# Fitting an antibody Fv to a bacterial polymer-forming cytoskeletal protein

The site on this target, a bacterial polymer-forming cytoskeletal protein or one domain of it, mixes two kinds of chemistry. Its strands display isoleucines, threonines and a tyrosine, with lysines and glutamates beside them and in the neighboring loops. A binder has to cover the greasy surface without stranding those charges away from water.

Target: MKASPRTISIINKGCHLEGNFDFKGYLIVAGTLKGTLNADTVITEEGSTITATITSTFLTVAGAFRGEITTTDTLTLLKTSDVSACIRCGKLIIEEGCTVNGKICALPRRS

Starting design: VH: QVQLQQPGAELVKPGASVKLSCKASGYIFESSSIHWVKQRPGHGLEWIGEIKIEDGTTNYNEKIQKKATLTADKSSSTAFMQLSSLTSEDSAVYYCARSHILYQFDVWGAGTTVTVSS VL: DILLTQSPAILSVSPGERVSFSCRASQSIENQLHWYQQRTNGSPRLLIKYVTLSASGIPSRFSGSGSGTDFTLSINSVESEDIANYYCQQSYDDLLTFGSGTKLEIK

Modelled complex:
């Protein structure tokens, strides 16, 4: 099967953004982001810092996250992540070594 | 600590088949894809295909003659590539590499050198 | 399919010099260009992903730039351990392709 090209947005290291953000497709966050964030798939890099209410279909965290997470399909917390959040997700994958604190509620996984 | 282990060498006869292994460790194997890449001496890198470990879905390079069949065993965290009907043109180093979500080939095995003797 | 042309085939520089590697795509691939280092008898090592993002553990002397069809990998002060082949790779299309490579030599 041939996949369609996807839009990939990047917030680089050194960027400090605050506001309400809507991204189409995929977003990679290597910098600092504060506020609200909506995207289809979000990946945070080691060393990133996010303080936000995030809504996504997929989220993979390798950096620091504080706030609220609603991930309708899969939330993955990588071993370098440090998460303190109110979490709602369909599926939660936690790598050994990560730090997670807060409230976690599972959502039914979309098929 | 994230590693992909491959055997170092395979010596095979023309017309035979070989099954190459790629054993993953240090991460959640099911959350990734395993790709296979061919490198002949004096040539660059050629993508063969991928297998998505979670559901077993495969994608192959349609521009080359299919010689490879990709499989995986979740219980042993091992991906496999079977190469069939080998000729001298199949003598190469074969790498496995992990992709994790959007990240292409962030971890590579050391490669298996396949020598097809005539 | 998307052809990646790397030039020149060989770069020879002195230790401490700045070097740049060129990769040109046959069509726009937006930012979906990645760089790999392969030392003699070694496997490829991811250096730069998505044009500008350093992979984990990569020295800061490596950087990337470009967009669309023209991409550059730079080493701002070459060290002897940087002797290797360098490959670009695109992930814009389902058919993943690599450039032909550029060999870095130290005078």
């Amino acid at each position: 099967m041939k996949a369609s090209p996807r839009t990939i947005s990047i917030i680089n290291k050194g960027c400090h953004l605050e506001g309400n953000f809507d991204f189409k497709g995929y977003l990679i966050v290597a910098g600092t982001l504060k506020g609200t964030l909506n995207a289809d798939t979000v990946i945070t890099e080691e060393g990133s810092t996010i303080t936000a209410t995030i809504t996504s279909t997929f989220l993979t965290v390798a950096g620091a996250f504080r706030g609220e997470i609603t991930t309708t399909d899969t939330l993955t917390l990588l071993k370098t992540s440090d998460v303190s959040a109110c979490i709602r997700c369909g599926k939660l994958i936690i790598e050994e070594g990560c730090t997670v604190n807060g409230k976690i509620c599972a959502l039914p996984r979309r098929s | 600590q994230v590693q992909l282990q491959q055997p170092g060498a395979e010596l095979v006869k023309p017309g035979a088949s070989v099954k190459l292994s790629c054993k993953a460790s240090g991460y959640i194997f099911e959350s990734s894809s395993i790709h296979w890449v061919k490198q002949r001496p004096g040539h660059g890198l050629e993508w063969i295909g991928e297998i998505k470990i979670e559901d077993g879905t495969t994608n192959y390079n349609e521009k080359i003659q299919k010689k490879a069949t990709l499989t995986a065993d979740k219980s042993s965290s091992t991906a496999f590539m079977q190469l069939s009907s080998l000729t001298s043109e199949d003598s190469a180093v074969y790498y496995c590499a992990r992709s994790h979500i959007l990240y292409q080939f962030d971890v590579w095995g050391a490669g298996t050198t396949v020598t097809v003797s005539s | 399919d998307i052809l990646l042309t790397q030039s020149p085939a060989i770069l020879s520089v002195s230790p401490g010099e700045r070097v740049s590697f060129s990769c040109r795509a046959s069509q726009s691939i937006e930012n979906q260009l990645h760089w790999y280092q392969q030392r003699t008898n070694g496997s490829p090592r991811l250096l730069i992903k998505y044009v500008t993002l350093s992979a984990s553990g990569i020295p800061s002397r490596f950087s990337g730039s470009g967009s669309g069809t023209d991409f550059t990998l730079s080493i701002n002060s070459v060290e002897s351990e940087d002797i290797a082949n360098y490959y670009c790779q695109q992930s814009y299309d389902d058919l993943l392709t690599f450039g032909s490579g550029t060999k870095l030599e130290i005078k």

All structures and binding effects here come from computation rather than measurement, and may be mistaken. Residues are numbered sequentially along each chain, not by an antibody scheme. Binder residues are labeled VH or VL.

## Step 1: VL N31D/Y50F/Y92E

VL Asn31 hydrogen-bonds to the backbone of target Ile8, VL Tyr50 covers target Ile8, Ile10 and Ile28, and VL Tyr92 rests on target Pro5. The three mutations are predicted to be tolerated, and the starting design stays. Asp31 loses the hydrogen bond and Glu92 leaves Pro5, but Phe50 keeps all three isoleucines, suggesting that this packing needs no hydroxyl.

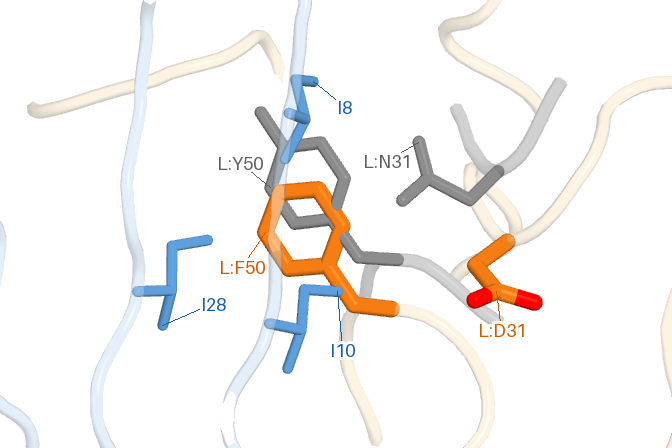
VL Y50F and N31D beside target Ile8, Ile10 and Ile28, with old side chains gray, new ones orange and target residues blue. Throughout, dashed lines are the polar contacts of just the one model drawn; the text follows the consensus of the predictions, so the two can differ.

## Step 2: VH L102F, VL L53I

VH Leu102, in CDR-H3, lies against target Tyr26, Ile28 and Ile43, while VL Leu53, in CDR-L2, meets target Ile10 and Ile28. The pair is predicted to weaken binding. Phe102 adds target Ile8 to its contacts, and Ile53 trades Ile28 for target Glu45. Neither change clearly explains the loss.

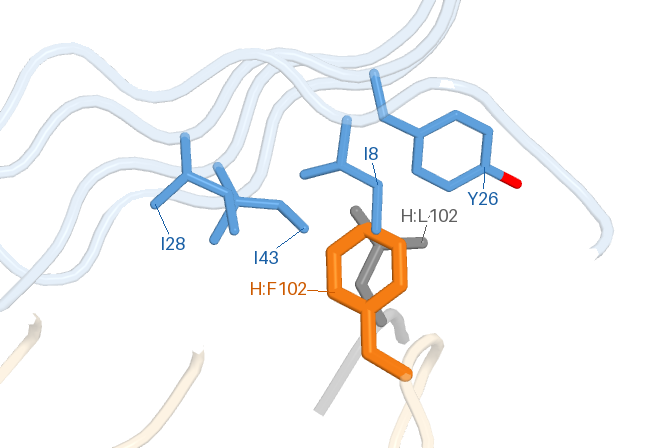
VH L102F with target Ile8, Tyr26, Ile28 and Ile43.

## Step 3: VH Y27E, VL S56D

VH Tyr27 grazes target Glu95, and VL Ser56 grazes target Glu46. Making both acidic is predicted to be damaging. Glu27 gains a hydrogen bond to the backbone of target Glu96, but each new carboxylate sits near a target glutamate, and the binder shifts position. Charge repulsion is a likely cause.

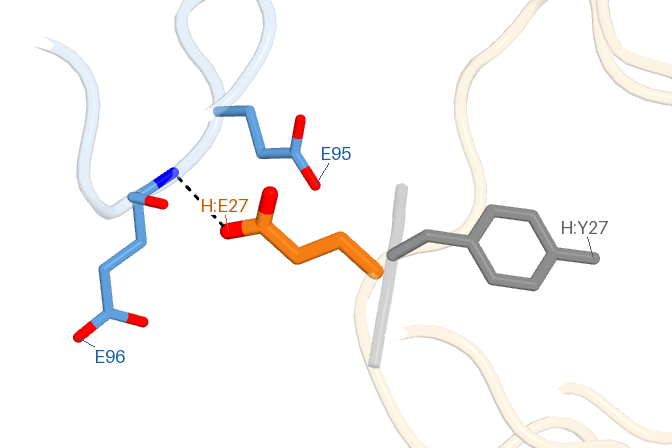
VH Y27E with target Glu95 and Glu96.

## Step 4: VH I28L/S32Y, VL L53I

VH Ile28 contacts target Ile93 and Glu95, VH Ser32 has no lasting partner, and VL Leu53 lies on target Ile10 and Ile28. This combination is predicted to be advantageous and becomes the best design so far.

Tyr32 lies along Glu95 and hydrogen-bonds to it, while Leu28 only brushes Ile93 and Ile53 meets Ile10 and target Glu45. VH His100 also gains target Thr60. Tyrosine's longer reach plausibly helps, though no mutation is isolated. L53I has now appeared in both a loss and a gain.

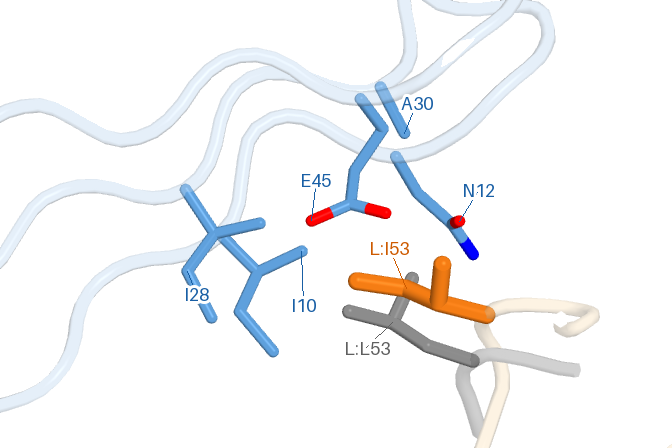
VL L53I with target Ile10, Asn12, Ile28, Ala30 and Glu45.

## Step 5: VH H100S, VL Y92K

VH His100 sits against target Thr60 and Thr76, and VL Tyr92 now only skims target Ser4. Replacing both rings is predicted to weaken binding. Ser100 makes no persistent contact, and Lys92 just reaches target Pro5. Serine is probably too short to cover the threonines, though the lysine may also contribute.

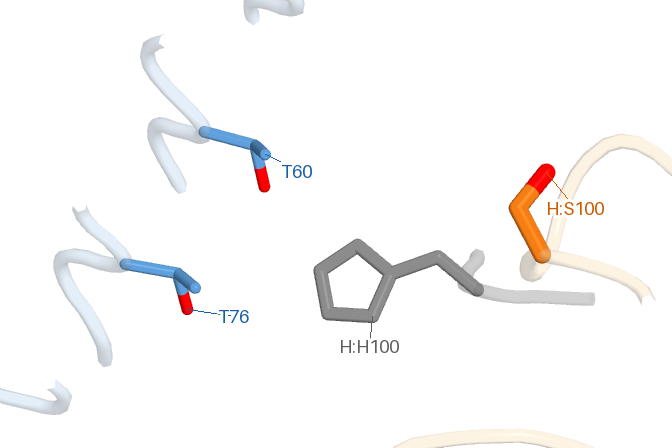
VH H100S with target Thr60 and Thr76.

## Step 6: VH L28E/Y32M/I101P

VH Leu28 brushes target Ile93, VH Tyr32 bonds to target Glu95, and VH Ile101 leans on target Ile43. The set is predicted to be severely damaging. Glu28 and Pro101 fall out of contact, and Met32 only grazes Glu95 and target Leu78. Losing a hydrogen bond and a hydrophobic contact together could account for this, and proline may also distort CDR-H3.

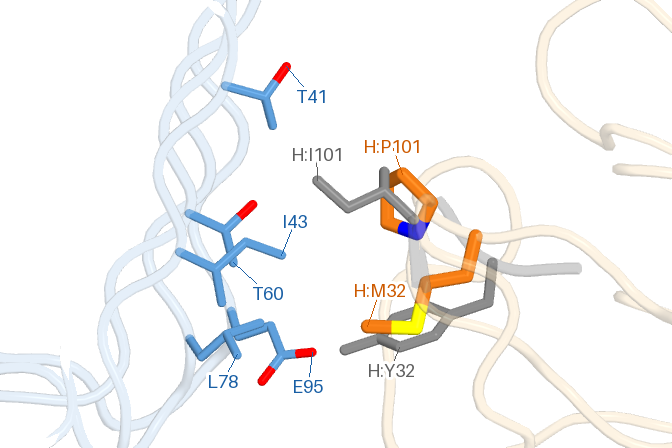
VH I101P and Y32M with target Thr41, Ile43, Thr60, Leu78 and Glu95.

## Step 7: VH L28M, VL L95E

VH Leu28 has only its light touch on target Ile93, and VL Leu95, in CDR-L3, has no regular target partner. Together the mutations are predicted to weaken binding. Met28 settles onto Ile93 and Glu95 of VL reaches target Lys2, so the contacts do not explain the result.

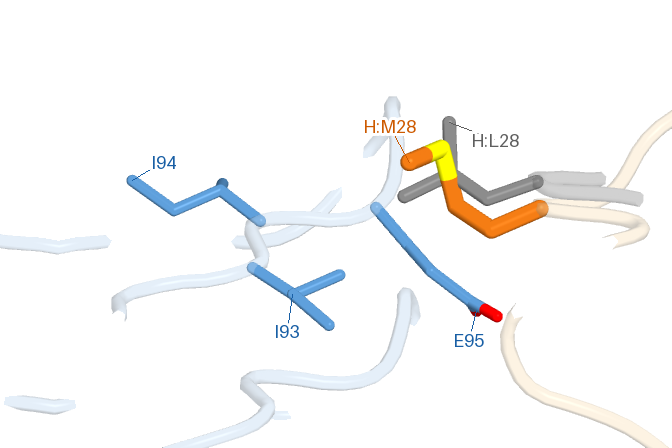
VH L28M with target Ile93, Ile94 and Glu95.

## Step 8: VL I53P/D93Y

VL Ile53 contacts target Ile10 and Glu45, and VL Asp93 skims target Ser4. These mutations are predicted to weaken binding greatly. Pro53 keeps only Ile10, while Tyr93 spreads over target Met1, Lys2 and Ala3. Proline may strain CDR-L2, and contacts with a probably mobile chain end may offer little in return.

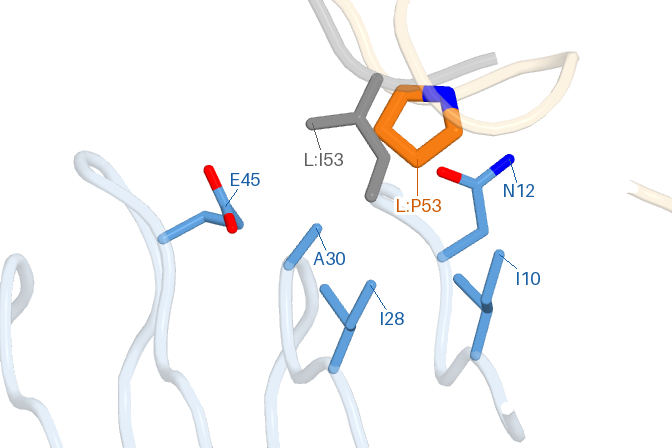
VL I53P with target Ile10, Asn12, Ile28, Ala30 and Glu45.

## Step 9: VH L102T, VL D94S

VH Leu102 spans target Tyr26, Ile28 and Ile43, while VL Asp94 hovers near target Met1, Lys2 and Ser4. The pair is predicted to be tolerated, without displacing the best design so far. Thr102 retains only Tyr26, and Ser94 remains peripheral. Leucine's full reach seems dispensable here, unless the serine offsets its loss.

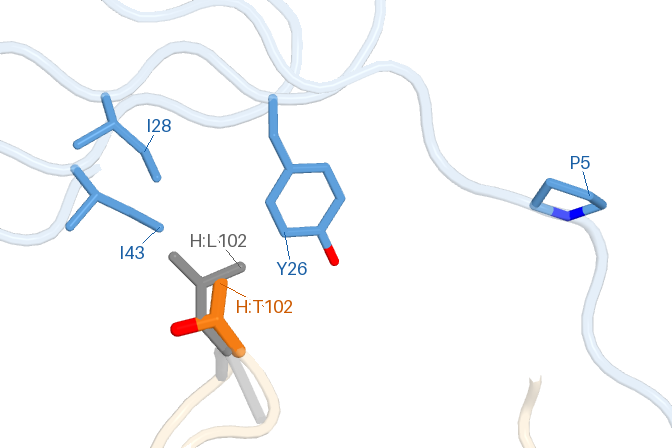
VH L102T with target Pro5, Tyr26, Ile28 and Ile43.

## Step 10: VL Q32I/L95F

VL Gln32, in CDR-L1, rests on target Ile8, and VL Leu95 stays off the target. Introducing the two hydrophobic residues is predicted to be damaging. Ile32 keeps Ile8 and Phe95 grazes target Lys2, but VL Asn31 loses both its bond to the Ile8 backbone and its contact with target Ile10. A branched neighbor may unsettle that asparagine.

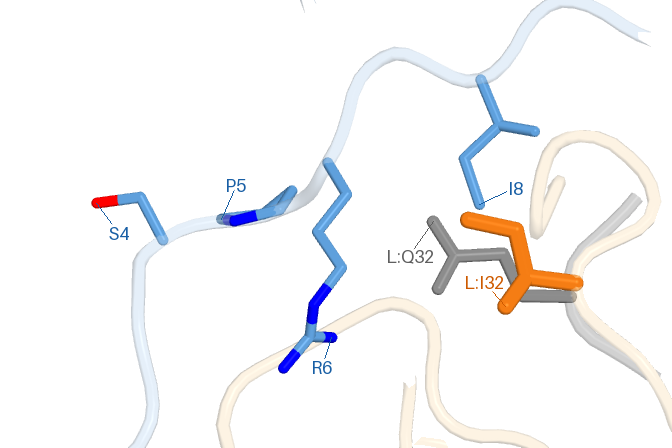
VL Q32I with target Ser4, Pro5, Arg6 and Ile8.

## Step 11: VL S56Q/Y92L

VL Ser56 now hydrogen-bonds to target Glu46, and VL Tyr92 skims target Ser4. The double mutation is predicted to weaken binding. Leu92 gains target Pro5, but Gln56 loses the hydrogen bond. A short hydroxyl side chain may suit the distance to Glu46 better than a long amide.

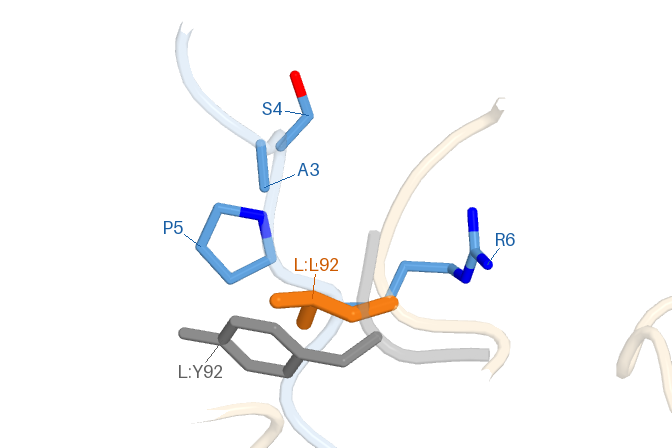
VL Y92L with target Ala3, Ser4, Pro5 and Arg6.

## Step 12: VH L28F/Y103R

VH Leu28 brushes target Ile93, and VH Tyr103 has no stable contact in this design. These changes are predicted to leave binding about the same, and are not kept. Phe28 lies more fully on Ile93, while Arg103 finds no partner. As in step 7, closer packing at VH 28 brings no evident gain.

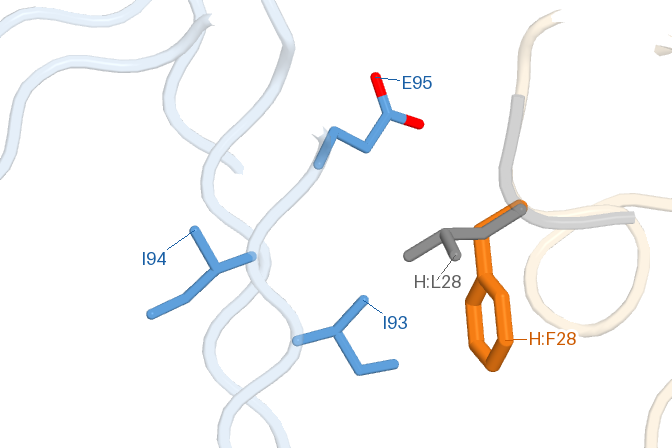
VH L28F with target Ile93, Ile94 and Glu95.

## Step 13: VH L28K, VL S56D/L95P

VH Leu28 lies near target Ile93, VL Ser56 bonds to target Glu46, and VL Leu95 lacks a target partner. The three together are predicted to be highly damaging. Lys28 lies against Ile93, Pro95 stays unengaged, and Asp56 replaces a hydrogen bond with a like-charge encounter, echoing step 3. Every replacement of Leu95 has accompanied a loss, so it may support the binder's own structure.

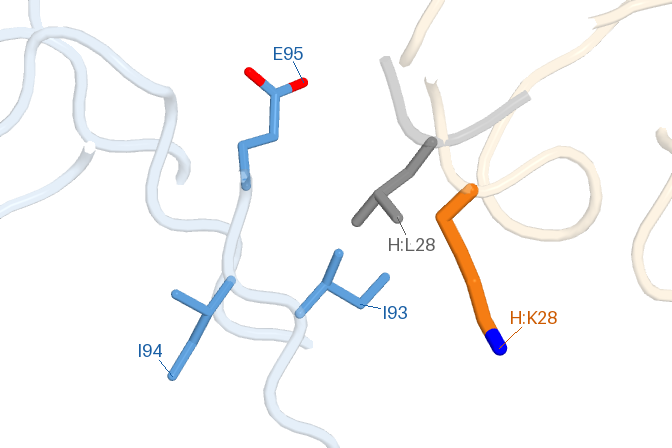
VH L28K with target Ile93, Ile94 and Glu95.

## Step 14: VH L102Q, VL Y92A

VH Leu102 covers target Tyr26, Ile28 and Ile43, and VL Tyr92 skims target Ser4. The pair is predicted to weaken binding. Gln102 keeps only Ile43, and Ala92 touches nothing consistently. Since threonine was tolerated at VH 102 with similarly reduced contact, the cost may come from placing an amide on this greasy patch, or from the alanine.

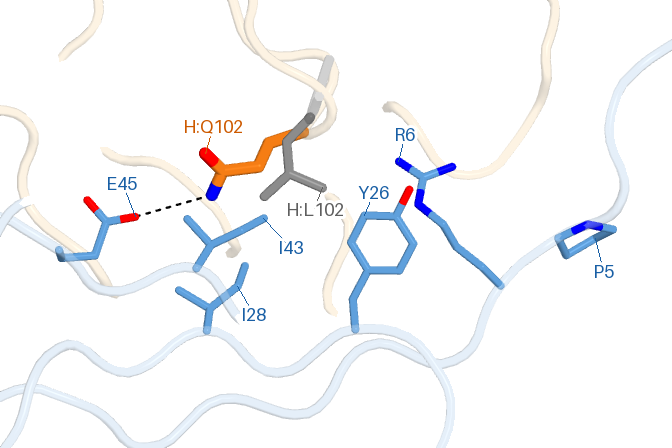
VH L102Q with target Pro5, Arg6, Tyr26, Ile28, Ile43 and Glu45.

## Step 15: VH I101V, VL I53T

VH Ile101 leans on target Ile43, and VL Ile53 on target Ile10 and Glu45. Shortening both is predicted to be damaging. Val101 keeps Ile43 and adds target Tyr26, whereas Thr53 gives up its packing for a hydrogen bond to target Asn12. VL Asn31 also leaves Ile10. The new bond probably cannot repay the uncovering of that isoleucine.

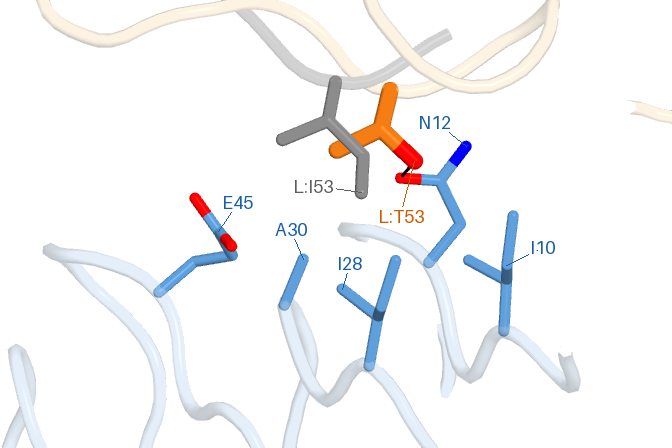
VL I53T with target Ile10, Asn12, Ile28, Ala30 and Glu45.

## Step 16: VH Y32N, VL Y50M

VH Tyr32 bonds to target Glu95, and VL Tyr50 covers target Ile8, Ile10 and Ile28. Exchanging both tyrosines is predicted to weaken binding sharply. Asn32 falls short of the target and Met50 loses Ile10. VL Asn31 and VH His100 lose contacts too. Read alongside steps 1 and 6, this suggests that both positions benefit from an aromatic ring.

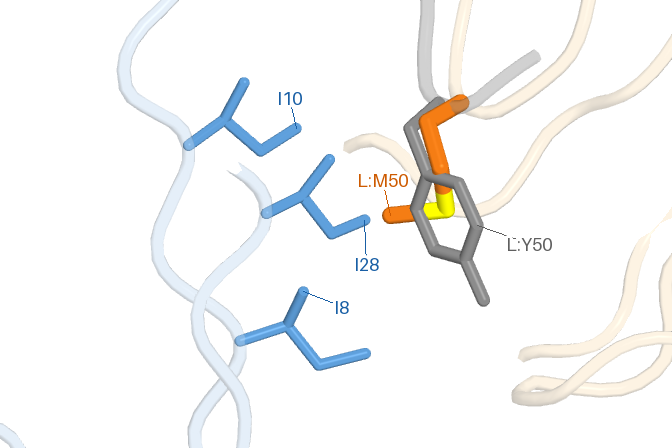
VL Y50M with target Ile8, Ile10 and Ile28.

## Step 17: VH Y103P, VL Q32H

VH Tyr103 has no lasting contact, and VL Gln32 rests on target Ile8. The pair is predicted to strengthen binding and is carried forward as the best design so far.

His32 keeps Ile8, lies against target Arg6 and hydrogen-bonds to its backbone, a bond that glutamine made in the starting design. Pro103 only grazes Arg6, and a few hydrophobic contacts elsewhere lapse. Histidine offers a flat face and a polar edge, a combination isoleucine lacked in step 10. Proline may also help by stiffening CDR-H3.

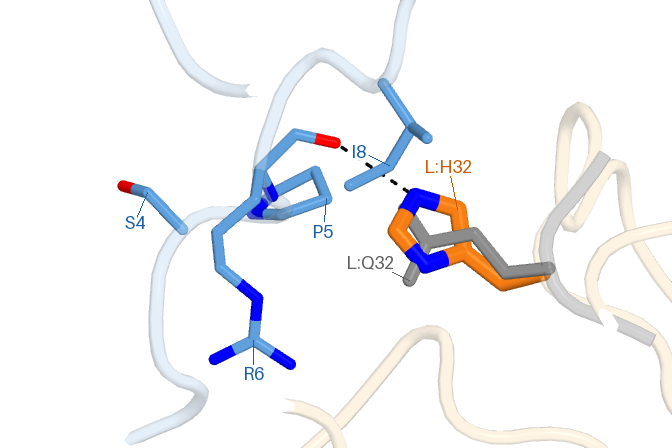
VL Q32H with target Ser4, Pro5, Arg6 and Ile8.

## Step 18: VH S31L, VL T52V

VH Ser31 brushes target Ile93, and VL Thr52 hydrogen-bonds to target Asn12, including through backbone. The two mutations are predicted to be advantageous, and both are kept.

Leu31 bridges target Thr76 and Ile93. Val52 gives up the hydroxyl but retains the backbone bond and gains target Ile10. VH Tyr32 loses its hydrogen bond to target Glu95, while VH Leu28 forms a backbone bond there. The likely benefit is more hydrophobic burial at both ends of the site.

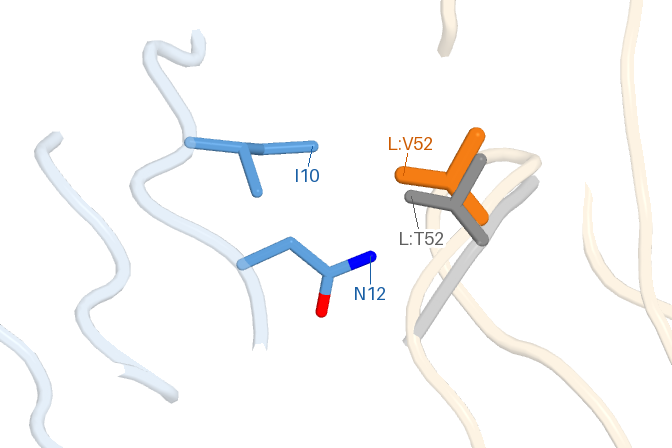
VL T52V with target Ile10 and Asn12.

## The resulting design

The best design overall carries VH I28L/S31L/S32Y/Y103P and VL Q32H/T52V/L53I. It is predicted to bind far better than the starting design, and its interface is modelled with confidence.

Final design: VH: QVQLQQPGAELVKPGASVKLSCKASGYLFELYSIHWVKQRPGHGLEWIGEIKIEDGTTNYNEKIQKKATLTADKSSSTAFMQLSSLTSEDSAVYYCARSHILPQFDVWGAGTTVTVSS VL: DILLTQSPAILSVSPGERVSFSCRASQSIENHLHWYQQRTNGSPRLLIKYVVISASGIPSRFSGSGSGTDFTLSINSVESEDIANYYCQQSYDDLLTFGSGTKLEIK

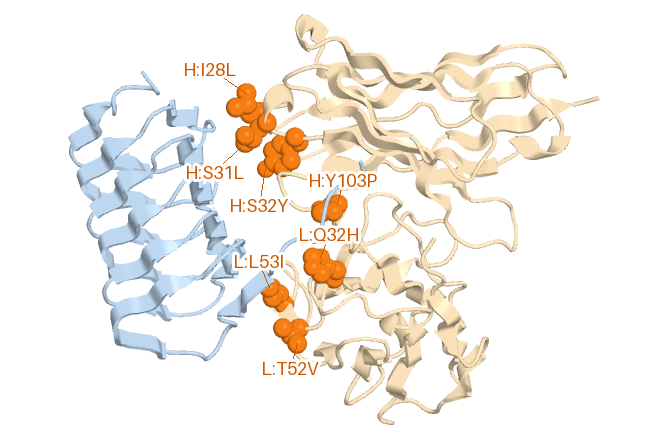
The final complex, with the target pale blue, the binder pale orange and side chains that differ from the start as orange spheres.

## What this target wants

The predictions favor hydrophobic cover over target Ile8, Ile10 and Ile28, supplied by an aromatic ring at VL 50 and branched aliphatic residues at VL 52 and 53. VH Leu102 extends that cover to target Tyr26 and Ile43, though threonine is tolerated there. Farther along, the favored residues are VH His100 at target Thr60, VH Leu31 at target Thr76 and Ile93, and a tyrosine at VH 32 near target Glu95.

Polar partners frame the patch. VL Asn31 and His32 bond to the backbone of target Ile8 and Arg6, and VL Ser56 to target Glu46. Salt bridges, present from the start and never mutated, join VH Glu54 to target Lys91 and VL Lys49 to target Glu45.

The predictions argue against acids beside target Glu46 or Glu95, against giving up the rings at VH 32, VH 100 and VL 50, and against replacing VL Leu95. Proline accompanies large losses at VH 101, VL 53 and VL 95, but a gain at VH 103. Extra contact with the target's first few residues shows no reliable benefit. Because every step combines mutations, each preference for a single position remains an inference.